Side-chain changes in a minibinder directed at a DinB family protein

The starting design is a 63-residue minibinder with four helices, and the modelling finds no reliable placement for it on its target, a DinB family protein from a Chitinophagaceae bacterium. All structures here are computed, so every effect on binding is a prediction and not a measurement.

Target sequence: MIIMKNTHIKQYIHQLQQAYYGGNWLDEDMEKKLKKVNEQNAWIKPMGYVHSIAEVTSHLVVWRKELMERMKAAGPAKLTDESPDNWIPNEVLIKNGWVYLKKQLDDSQTELIAFLEQQDDAFLESIWSGNITYEWFVIGLVEHDIYHLGQIGLIYKMVIHDTITQYEPGKSEASKS

Starting binder sequence: MREQYERLSPEQREVFSEIVNKVINAGALSHERMERAIAEAEARIPDDPGLREIAAVFAKILR

Backbone model:
Amino acid sequence: MIIMKNTHIKQYIHQLQQAYYGGNWLDEDMEKKLKKVNEQNAWIKPMGYVHSIAEVTSHLVVWRKELMERMKAAGPAKLTDESPDNWIPNEVLIKNGWVYLKKQLDDSQTELIAFLEQQDDAFLESIWSGNITYEWFVIGLVEHDIYHLGQIGLIYKMVIHDTITQYEPGKSEASKS
Amino acid sequence: MREQYERLSPEQREVFSEIVNKVINAGALSHERMERAIAEAEARIPDDPGLREIAAVFAKILR
């Protein structure tokens, strides 16, 4: 009998790396999608209500931290869909700038991979609450990255072609705040 | 797209925001789902020239 150790956790790590750095079947990745994002365009909210790329980036960071904490401590949820930190607004995020926020995302990726590399397949079978496994969270992180990188791509298209600028002084939308 | 959006009534803007959200959420999954969502939105607004115009501009931007 041949026992292949940690094939599932290694597969998920590989998928997370591909979604961030490239080489997946979709031929899309987070580094590529964010390559042309900068201080001028990260904060633009199309039509005033579509999330900015910065807001989506922060959303990714906070959920990565939350799910890692759930898997490390098995404690109660500290972040929910209703939490203010789920969608931290531009006016809070911009105080530290895009370079800092992008670094938080990159650091969260490095931390997530390093954390998962220390785990085995039995870790994935751990129960967080009820019938929710750690594997559910890890699969969810893969899905969350893919979903939002696609969304970022579409938001970027709106930002560069024909959008209402919320942030730039002197380019404010007509009479709206 | 801004000019077309600014001409919309509050009611039209609400319909358009729903269309935008559905198309962006579908398009996050795939180009094919984006195209289906656009087609479904166009089918919902055949008699509204303002919504039809801005939806066409929106679709062009995303393609």
């Amino acid at each position: 009998m041949i026992i292949m150790k940690n094939t599932h956790i290694k597969q998920y790590i590989h998928q997370l790396q591909q979604a961030y750095y490239g080489g997946n079947w979709l031929d899309e990745d987070m580094e590529k999608k964010l390559k042309k994002v900068n201080e001028q365009n990260a904060w633009i909210k199309p039509m005033g209500y579509v999330h900015s790329i910065a807001e989506v980036t922060s959303h990714l960071v906070v959920w990565r931290k939350e799910l890692m904490e759930r898997m490390k401590a098995a404690g109660p949820a500290k972040l929910t869909d209703e939490s203010p930190d789920n969608w931290i607004p531009n006016e809070v995020l911009i105080k530290n700038g895009w370079v800092y926020l992008k670094k938080q995302l990159d650091d969260s990726q490095t931390e997530l991979i390093a954390f998962l590399e220390q785990q085995d397949d039995a870790f994935l079978e751990s129960i967080w609450s009820g019938n929710i496994t750690y594997e559910w969270f890890v699969i969810g992180l893969v899905e969350h990255d893919i979903y939002h990188l696609g969304q970022i791509g579409l938001i970027y298209k709106m930002v560069i072609h024909d959008t209402i600028t919320q942030y730039e002084p002197g380019k404010s939308e007509a009479s709206k705040s | 797209m801004r000019e077309q959006y600014e001409r919309l009534s509050p009611e039209q803007r609400e319909v358009f925001s729903e269309i935008v959200n559905k198309v962006i959420n579908a398009g996050a999954l795939s180009h094919e789902r984006m195209e289906r969502a656009i087609a479904e939105a166009e089918a919902r607004i055949p008699d509204d020239p303002g919504l039809r115009e801005i939806a066409a501009v929106f679709a062009k931007i995303l393609r």

Each trial alters the running best, initially the starting design, and is compared with it. Changes are carried forward only when they improve on it. Target residues are always identified as such, and all other residues belong to the binder.

1. V20L in helix 2 and I61V in helix 4 together make predicted binding weaker. Neither the starting design nor the variant has a dependable position on the target, so there are no contacts to explain the difference. Both changes are dropped.

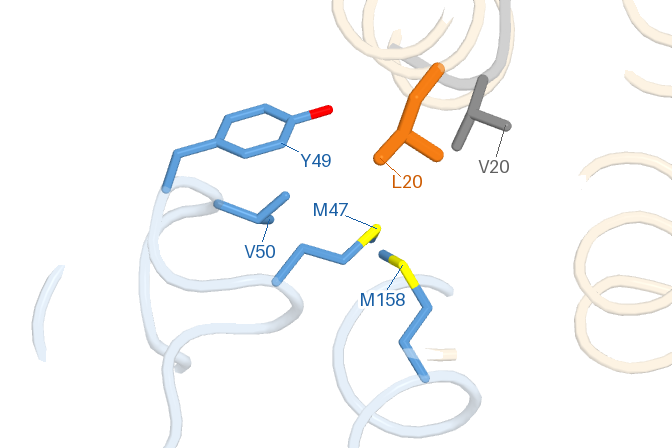
V20L with target M47, Y49, V50 and M158, the old side chain in gray, the new one in orange and target residues in blue. In every panel, a dashed line is a polar contact in that particular model; a bond that most other predictions lack is treated as absent in the text.

2. With V20L and the helix 4 change F58M, predicted binding is about the same. This variant does take up a defined position, in which L20 rests against target M47, V50 and M158, while M58 makes no consistent contact. Leucine is chemically suited to these nonpolar neighbours, but the contacts bring no overall gain, and the starting design remains the running best.

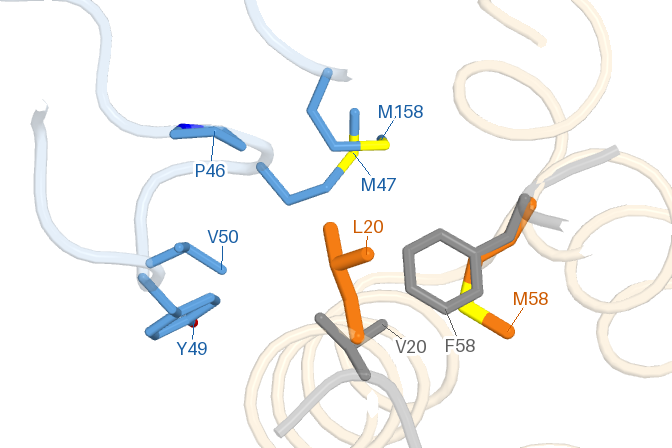
V20L and F58M with target P46, M47, Y49, V50 and M158.

3. S17G and N25L in helix 2, combined with I61E, give weaker predicted binding. The placement is uncertain both before and after, leaving the cause open. In general, glycine destabilises a helix and glutamate is costly to bury, but neither effect is established here. None of the changes is kept.

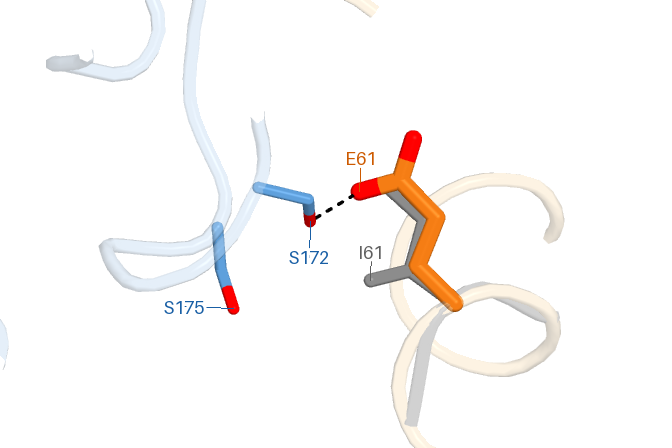
I61E with target S172 and S175, the old binder superimposed on the new pose.

4. E14A and N21H, both in helix 2, make predicted binding much stronger. The previously unplaced binder now has a defined site. H21 hydrogen-bonds to the backbone of target G48 and V50 and lies against target Y49 and V50, whereas A14 has no lasting contact. A histidine ring offers both polar nitrogens and a flat face, which plausibly suits a loop presenting backbone groups beside an aromatic side chain. The trial does not separate the two changes, however, and alanine may help by favouring the helix. Both enter the running best.

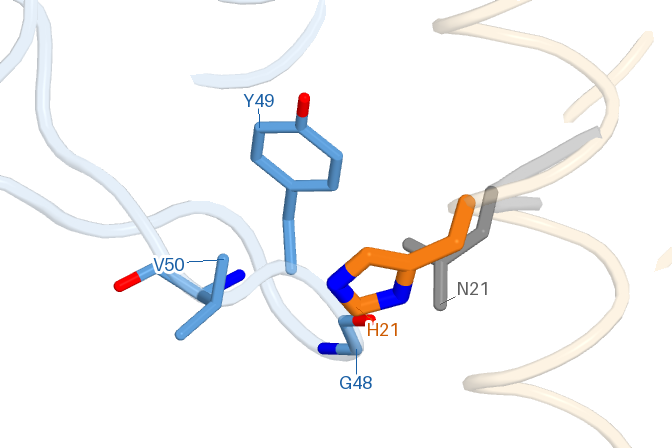
N21H with target G48, Y49 and V50.

5. After V23F and A28R in helix 2, predicted binding is much weaker. In the running best, V23 only grazes target L154, and A28 fits against target Y147, G150 and Q151. The variant can no longer be placed reliably. An alanine facing a glycine lets two helices approach closely, so arginine may be too large, although the added bulk of phenylalanine could also interfere. Both are discarded.

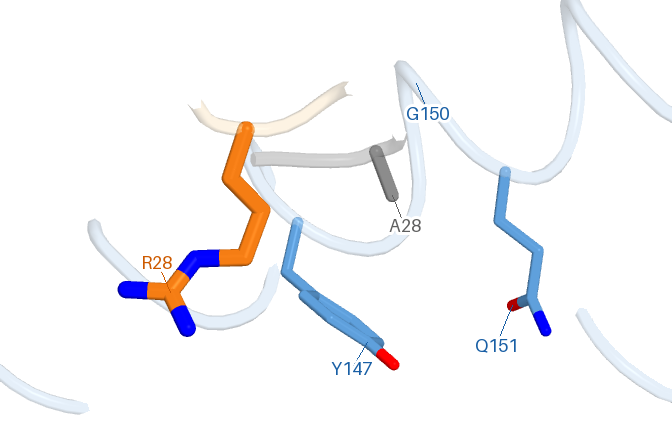
A28R with target Y147, G150 and Q151.

6. R2Q alone, in helix 1, leaves predicted binding weaker. R2 lies along target M47 and Q166 and hydrogen-bonds to the latter, while Q2 makes only a backbone hydrogen bond to target D162. The effect also reaches helix 2, where S17 and V20 stop packing against target G48 and H21 loses its hydrogen bond to that residue. The long arginine side chain therefore seems to help seat the binder against the target loop, and it is retained.

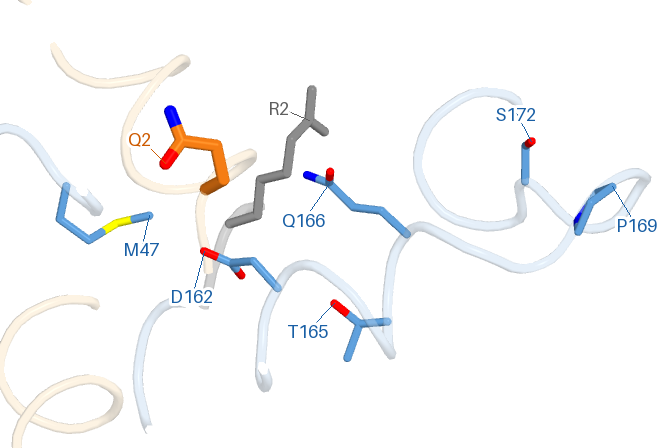
R2Q with nearby target residues, including M47, D162 and Q166.

7. E6T in helix 1, together with S17A and A28G, makes predicted binding much weaker. The binder loses its defined placement. E6 has no regular partner on the target, but S17 touches target G48 and hydrogen-bonds to its backbone. Alanine lacks the serine hydroxyl, and glycine at position 28 removes the methyl group that meets target Y147, G150 and Q151. Either loss could matter, and all three changes are rejected.

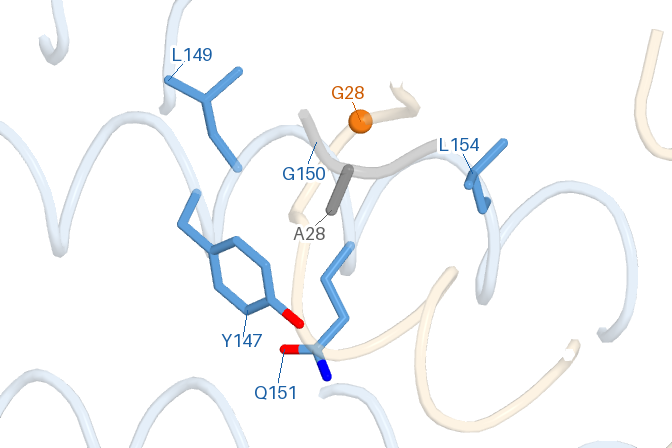
A28G with target Y147, L149, G150, Q151 and L154, the variant superimposed on the earlier design's pose.

8. The pair V20M and N25A gives weaker predicted binding. V20 contacts target G48, Y49 and M158, whereas M20 contacts target M47 and Y49. N25 hydrogen-bonds to target Y49 and Y147, but A25 has no polar side chain and merely brushes the second of these. S17 and H21 also lose their hydrogen bonds to target G48. Lost polar links and shifted packing are both plausible causes, and the running best stands.

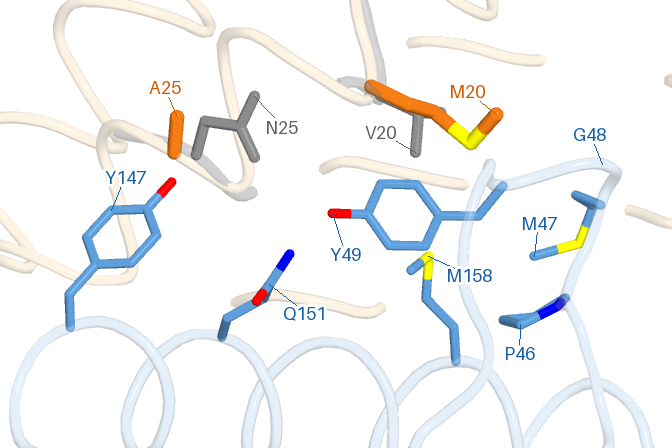
V20M and N25A with target residues including M47, G48, Y49, Y147 and M158.

9. When R2Q, Y5N and A28G are combined, predicted binding is much weaker. R2 and Y5 both cover target M47 from helix 1, and their shorter amide replacements offer less surface to a methionine. G28 again gives up the methyl group facing the target helix. No dependable placement remains. R2Q is already unfavourable alone, but the shares of the other two changes are unknown, and none is carried forward.

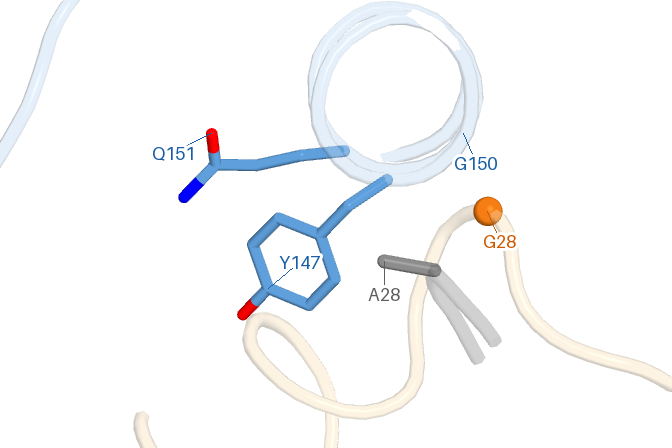
A28G with target Y147, G150 and Q151, the variant overlaid on the earlier design's pose.

10. L62A at the end of helix 4 and R63Y just beyond it result in much weaker predicted binding. L62 sits against target L154 and M158 and hydrogen-bonds through its backbone to target K157, which R63 scarcely reaches. The variant has no settled position. Removing most of the leucine's nonpolar surface is the likelier cause, though the tyrosine cannot be excluded. Both changes are dropped.

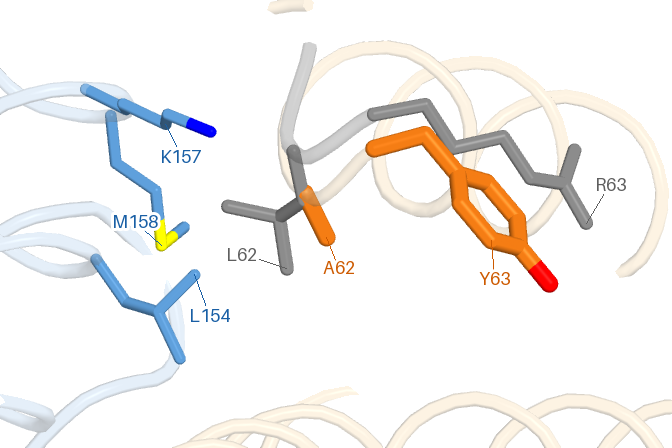
L62A and R63Y with target L154, K157 and M158.

11. With A55V and I61V, both in helix 4, predicted binding is stronger. Position 55 makes no persistent target contact in either form, and V61 meets target K157, M158 and H161 just as I61 does. The contacts thus do not explain the gain, which might come from packing within the binder. The variant becomes the running best.

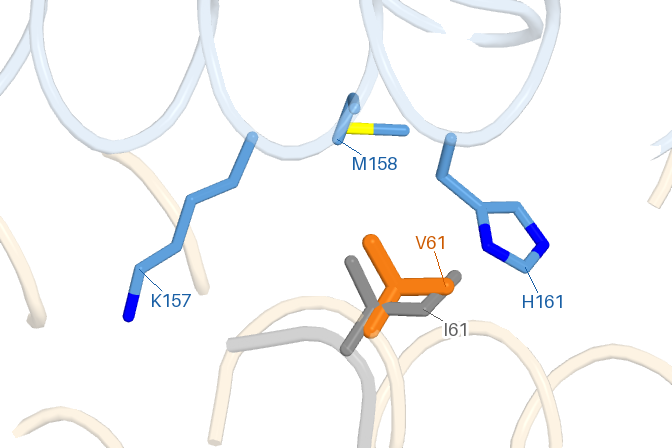
I61V with target K157, M158 and H161.

12. F58M on its own makes predicted binding stronger. Both side chains contact target M158, but with methionine present, F16 also packs against target M47 and M34 against target L154. Exchanging a rigid ring for a flexible chain may let the neighbouring helices settle closer to the target. The same change brings no gain alongside V20L in trial 2, which suggests that its value depends on the surrounding sequence. M58 is kept.

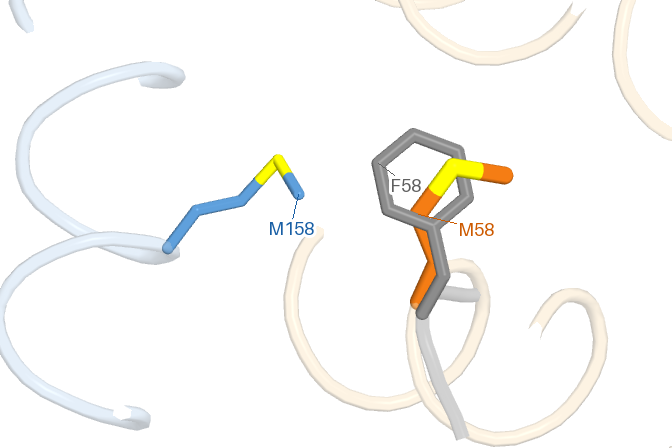
F58M with target M158.

13. V20M, H21Q and L62I together leave predicted binding weaker. Q21 reproduces the histidine's hydrogen bonds and packing on the target loop, and N25 gains a hydrogen bond to target Q151. The losses are nonpolar: position 20 and I24 both lose target M158, and I62 keeps target K157 and M158 but loses target L154. Poorer hydrophobic fit may therefore outweigh the added polar contact. The changes are not adopted.

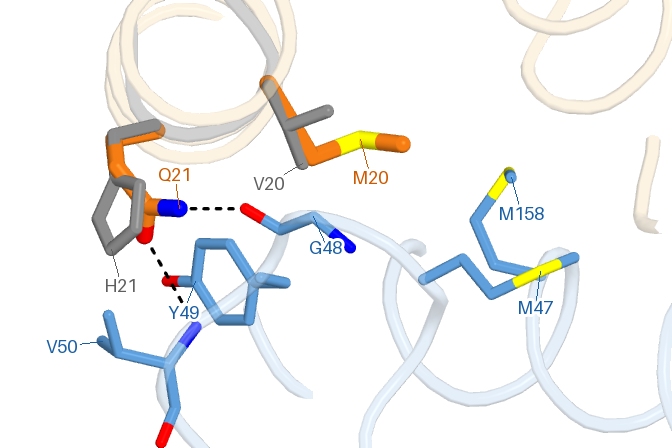
H21Q and V20M with target M47, G48, Y49, V50 and M158.

14. F16Y, V20L and L29R, all in helix 2, give stronger predicted binding. L20 keeps the valine's contacts with target G48, Y49 and M158, and R29 lies against target Y147 as the leucine does. Y16 only skims target M47 and M158, where F16 packs against the former. Elsewhere Y5 gains target G48, while I24 loses target M158, M34 loses its packing on target L154, and N25 loses its hydrogen bond to target Y49. This mixed pattern does not explain the gain or single out one change. All three join the running best.

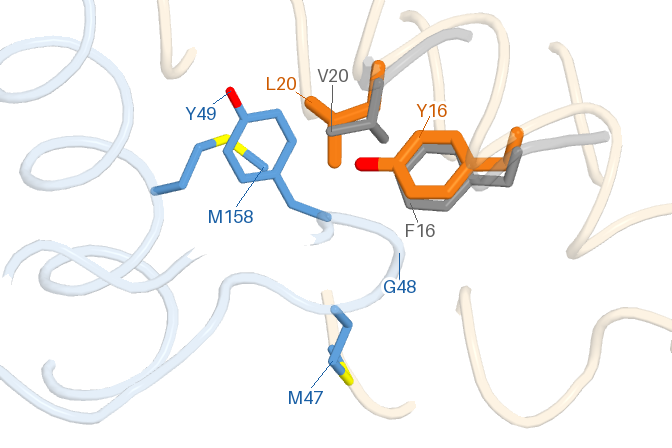
V20L and F16Y with target M47, G48, Y49 and M158.

15. With A28R and L62V, predicted binding becomes much weaker. R28 hydrogen-bonds to target Y147 and still packs there and against target G150, but loses target Q151. The shorter V62 no longer reaches target L154. In addition, R2 comes away from target M47 and R29 from target Y147. Crowding at one position and underfilling at the other would account for the result, and neither change is kept.

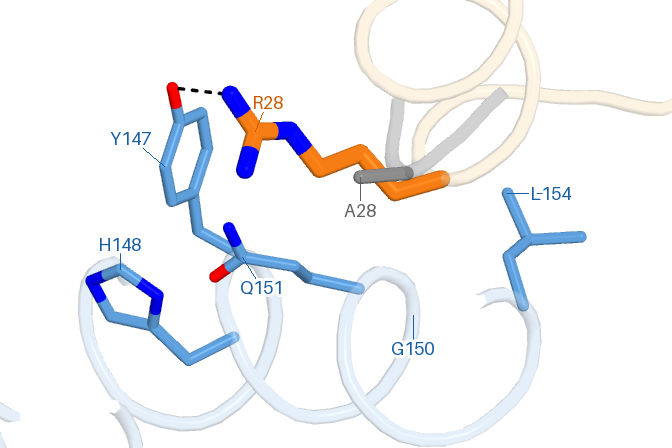
A28R with target Y147, H148, G150, Q151 and L154.

16. R2E and L62N produce much weaker predicted binding. E2 hydrogen-bonds to target Q166 but gives up the arginine's packing against target M47, and S17 loses its packing against target G48. N62 retains the leucine's partners, yet it puts a polar amide against the nonpolar target L154 and M158. Shielding an amide from water is costly, so the same contacts may be worth less. The running best is unchanged.

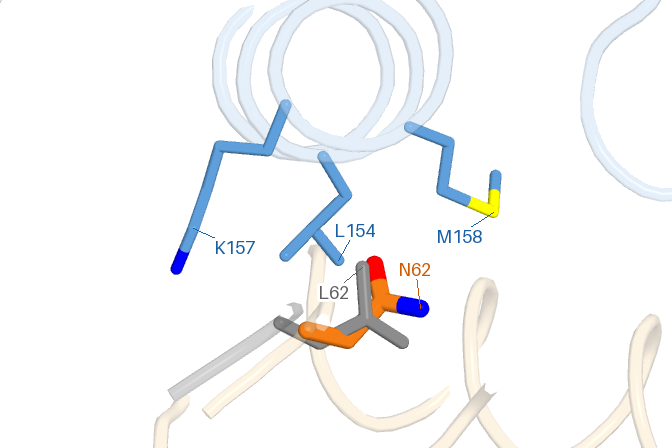
L62N with target L154, K157 and M158.

17. R63K leaves predicted binding essentially unchanged. Both side chains are positively charged and make only glancing contact with target K157, consistent with a minor role for this terminal residue. M34 regains its packing against target L154 without evident benefit, and R63 stays.

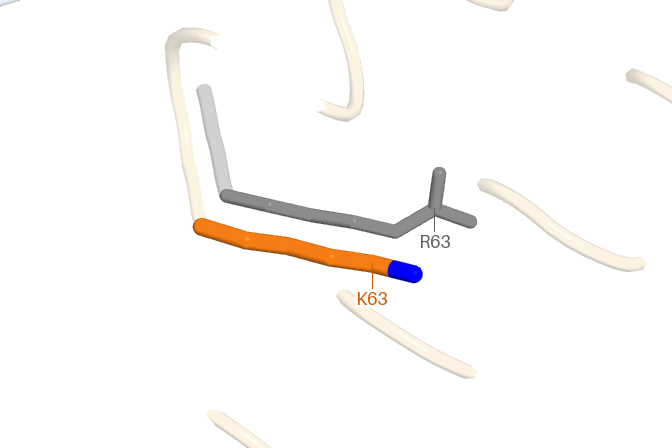
R63K, with no target residue near enough to be drawn.

18. Y5E and N25E, with M34I in helix 3, make predicted binding much weaker. In the running best, Y5 covers target M47 and G48, N25 hydrogen-bonds to target Y147, and M34 lightly touches target L154. The variant cannot be positioned with confidence. A carboxylate is probably a poor substitute for an aromatic ring beside methionine, and glutamate may be too long at position 25, but these effects cannot be separated from that of M34I. All three are discarded.

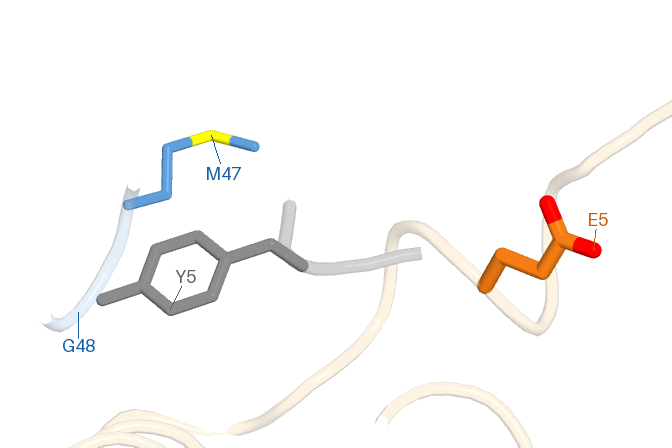
Y5E with target M47 and G48, the variant superimposed on the earlier design's pose.

19. N25D and the helix 3 change R33E make predicted binding stronger. D25 preserves the hydrogen bond to target Y147 and adds packing against it, while position 33 has no stable target contact in either form. Aspartate has the reach of asparagine and is a good acceptor for a tyrosine hydroxyl, which may explain the gain. Both changes also make the binder more negative, so a wider charge effect is possible. Both are kept.

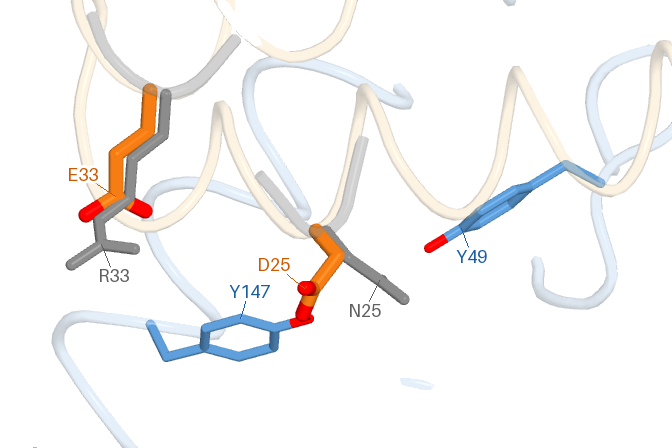
N25D and R33E with target Y49 and Y147.

The best design overall is the product of trial 19, carrying E14A, F16Y, V20L, N21H, N25D, L29R, R33E, A55V, F58M and I61V. Its predicted binding is much stronger than that of the starting design, and its interface is modelled with confidence.

Final binder sequence: MREQYERLSPEQRAVYSEILHKVIDAGARSHEEMERAIAEAEARIPDDPGLREIVAVMAKVLR

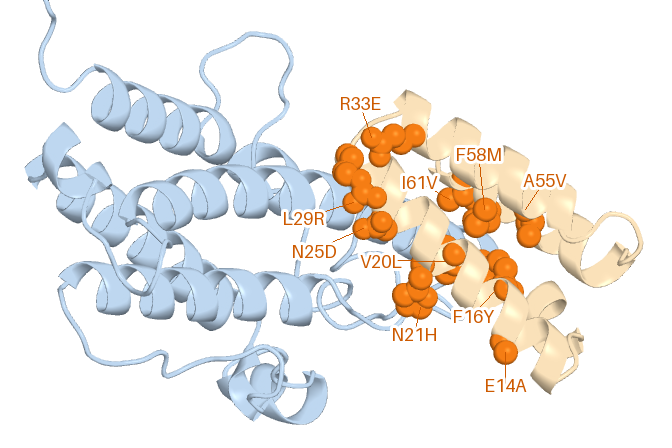
The whole final complex, with the target in pale blue, the binder in pale orange and side chains that differ from the start as orange spheres.

The predictions favour a binder that spans the target loop from M47 to V50 and the target's helical surface from Y147 to Q166. On the loop, they favour side chains able to hydrogen-bond to backbone, as S17 and H21 do, supported by the long R2 and aromatic Y5 over target M47. Between loop and helix they favour medium-sized nonpolar residues, with L20 linking target Y49 to target M158 and I24 linking it to target L154. Around target Y147, the preferred arrangement is a short hydrogen-bond acceptor at position 25, alanine at 28 and a side chain long enough to pack, such as arginine, at 29. Helix 4 completes the interface around target M158 with a flexible methionine at 58, valine at 61 and leucine at 62.

The predictions disfavour glutamine at position 2, the only unfavourable change tested alone. Evidence from combined changes also argues against glutamate at 2, smaller polar residues at 5, removing the hydroxyl at 17, methionine at 20, nonpolar residues or glutamate at 25, and glycine or arginine at 28. At position 62, smaller, beta-branched and polar replacements all accompany weaker predicted binding, so the favoured side chain is a nonpolar one that reaches both target L154 and target M158.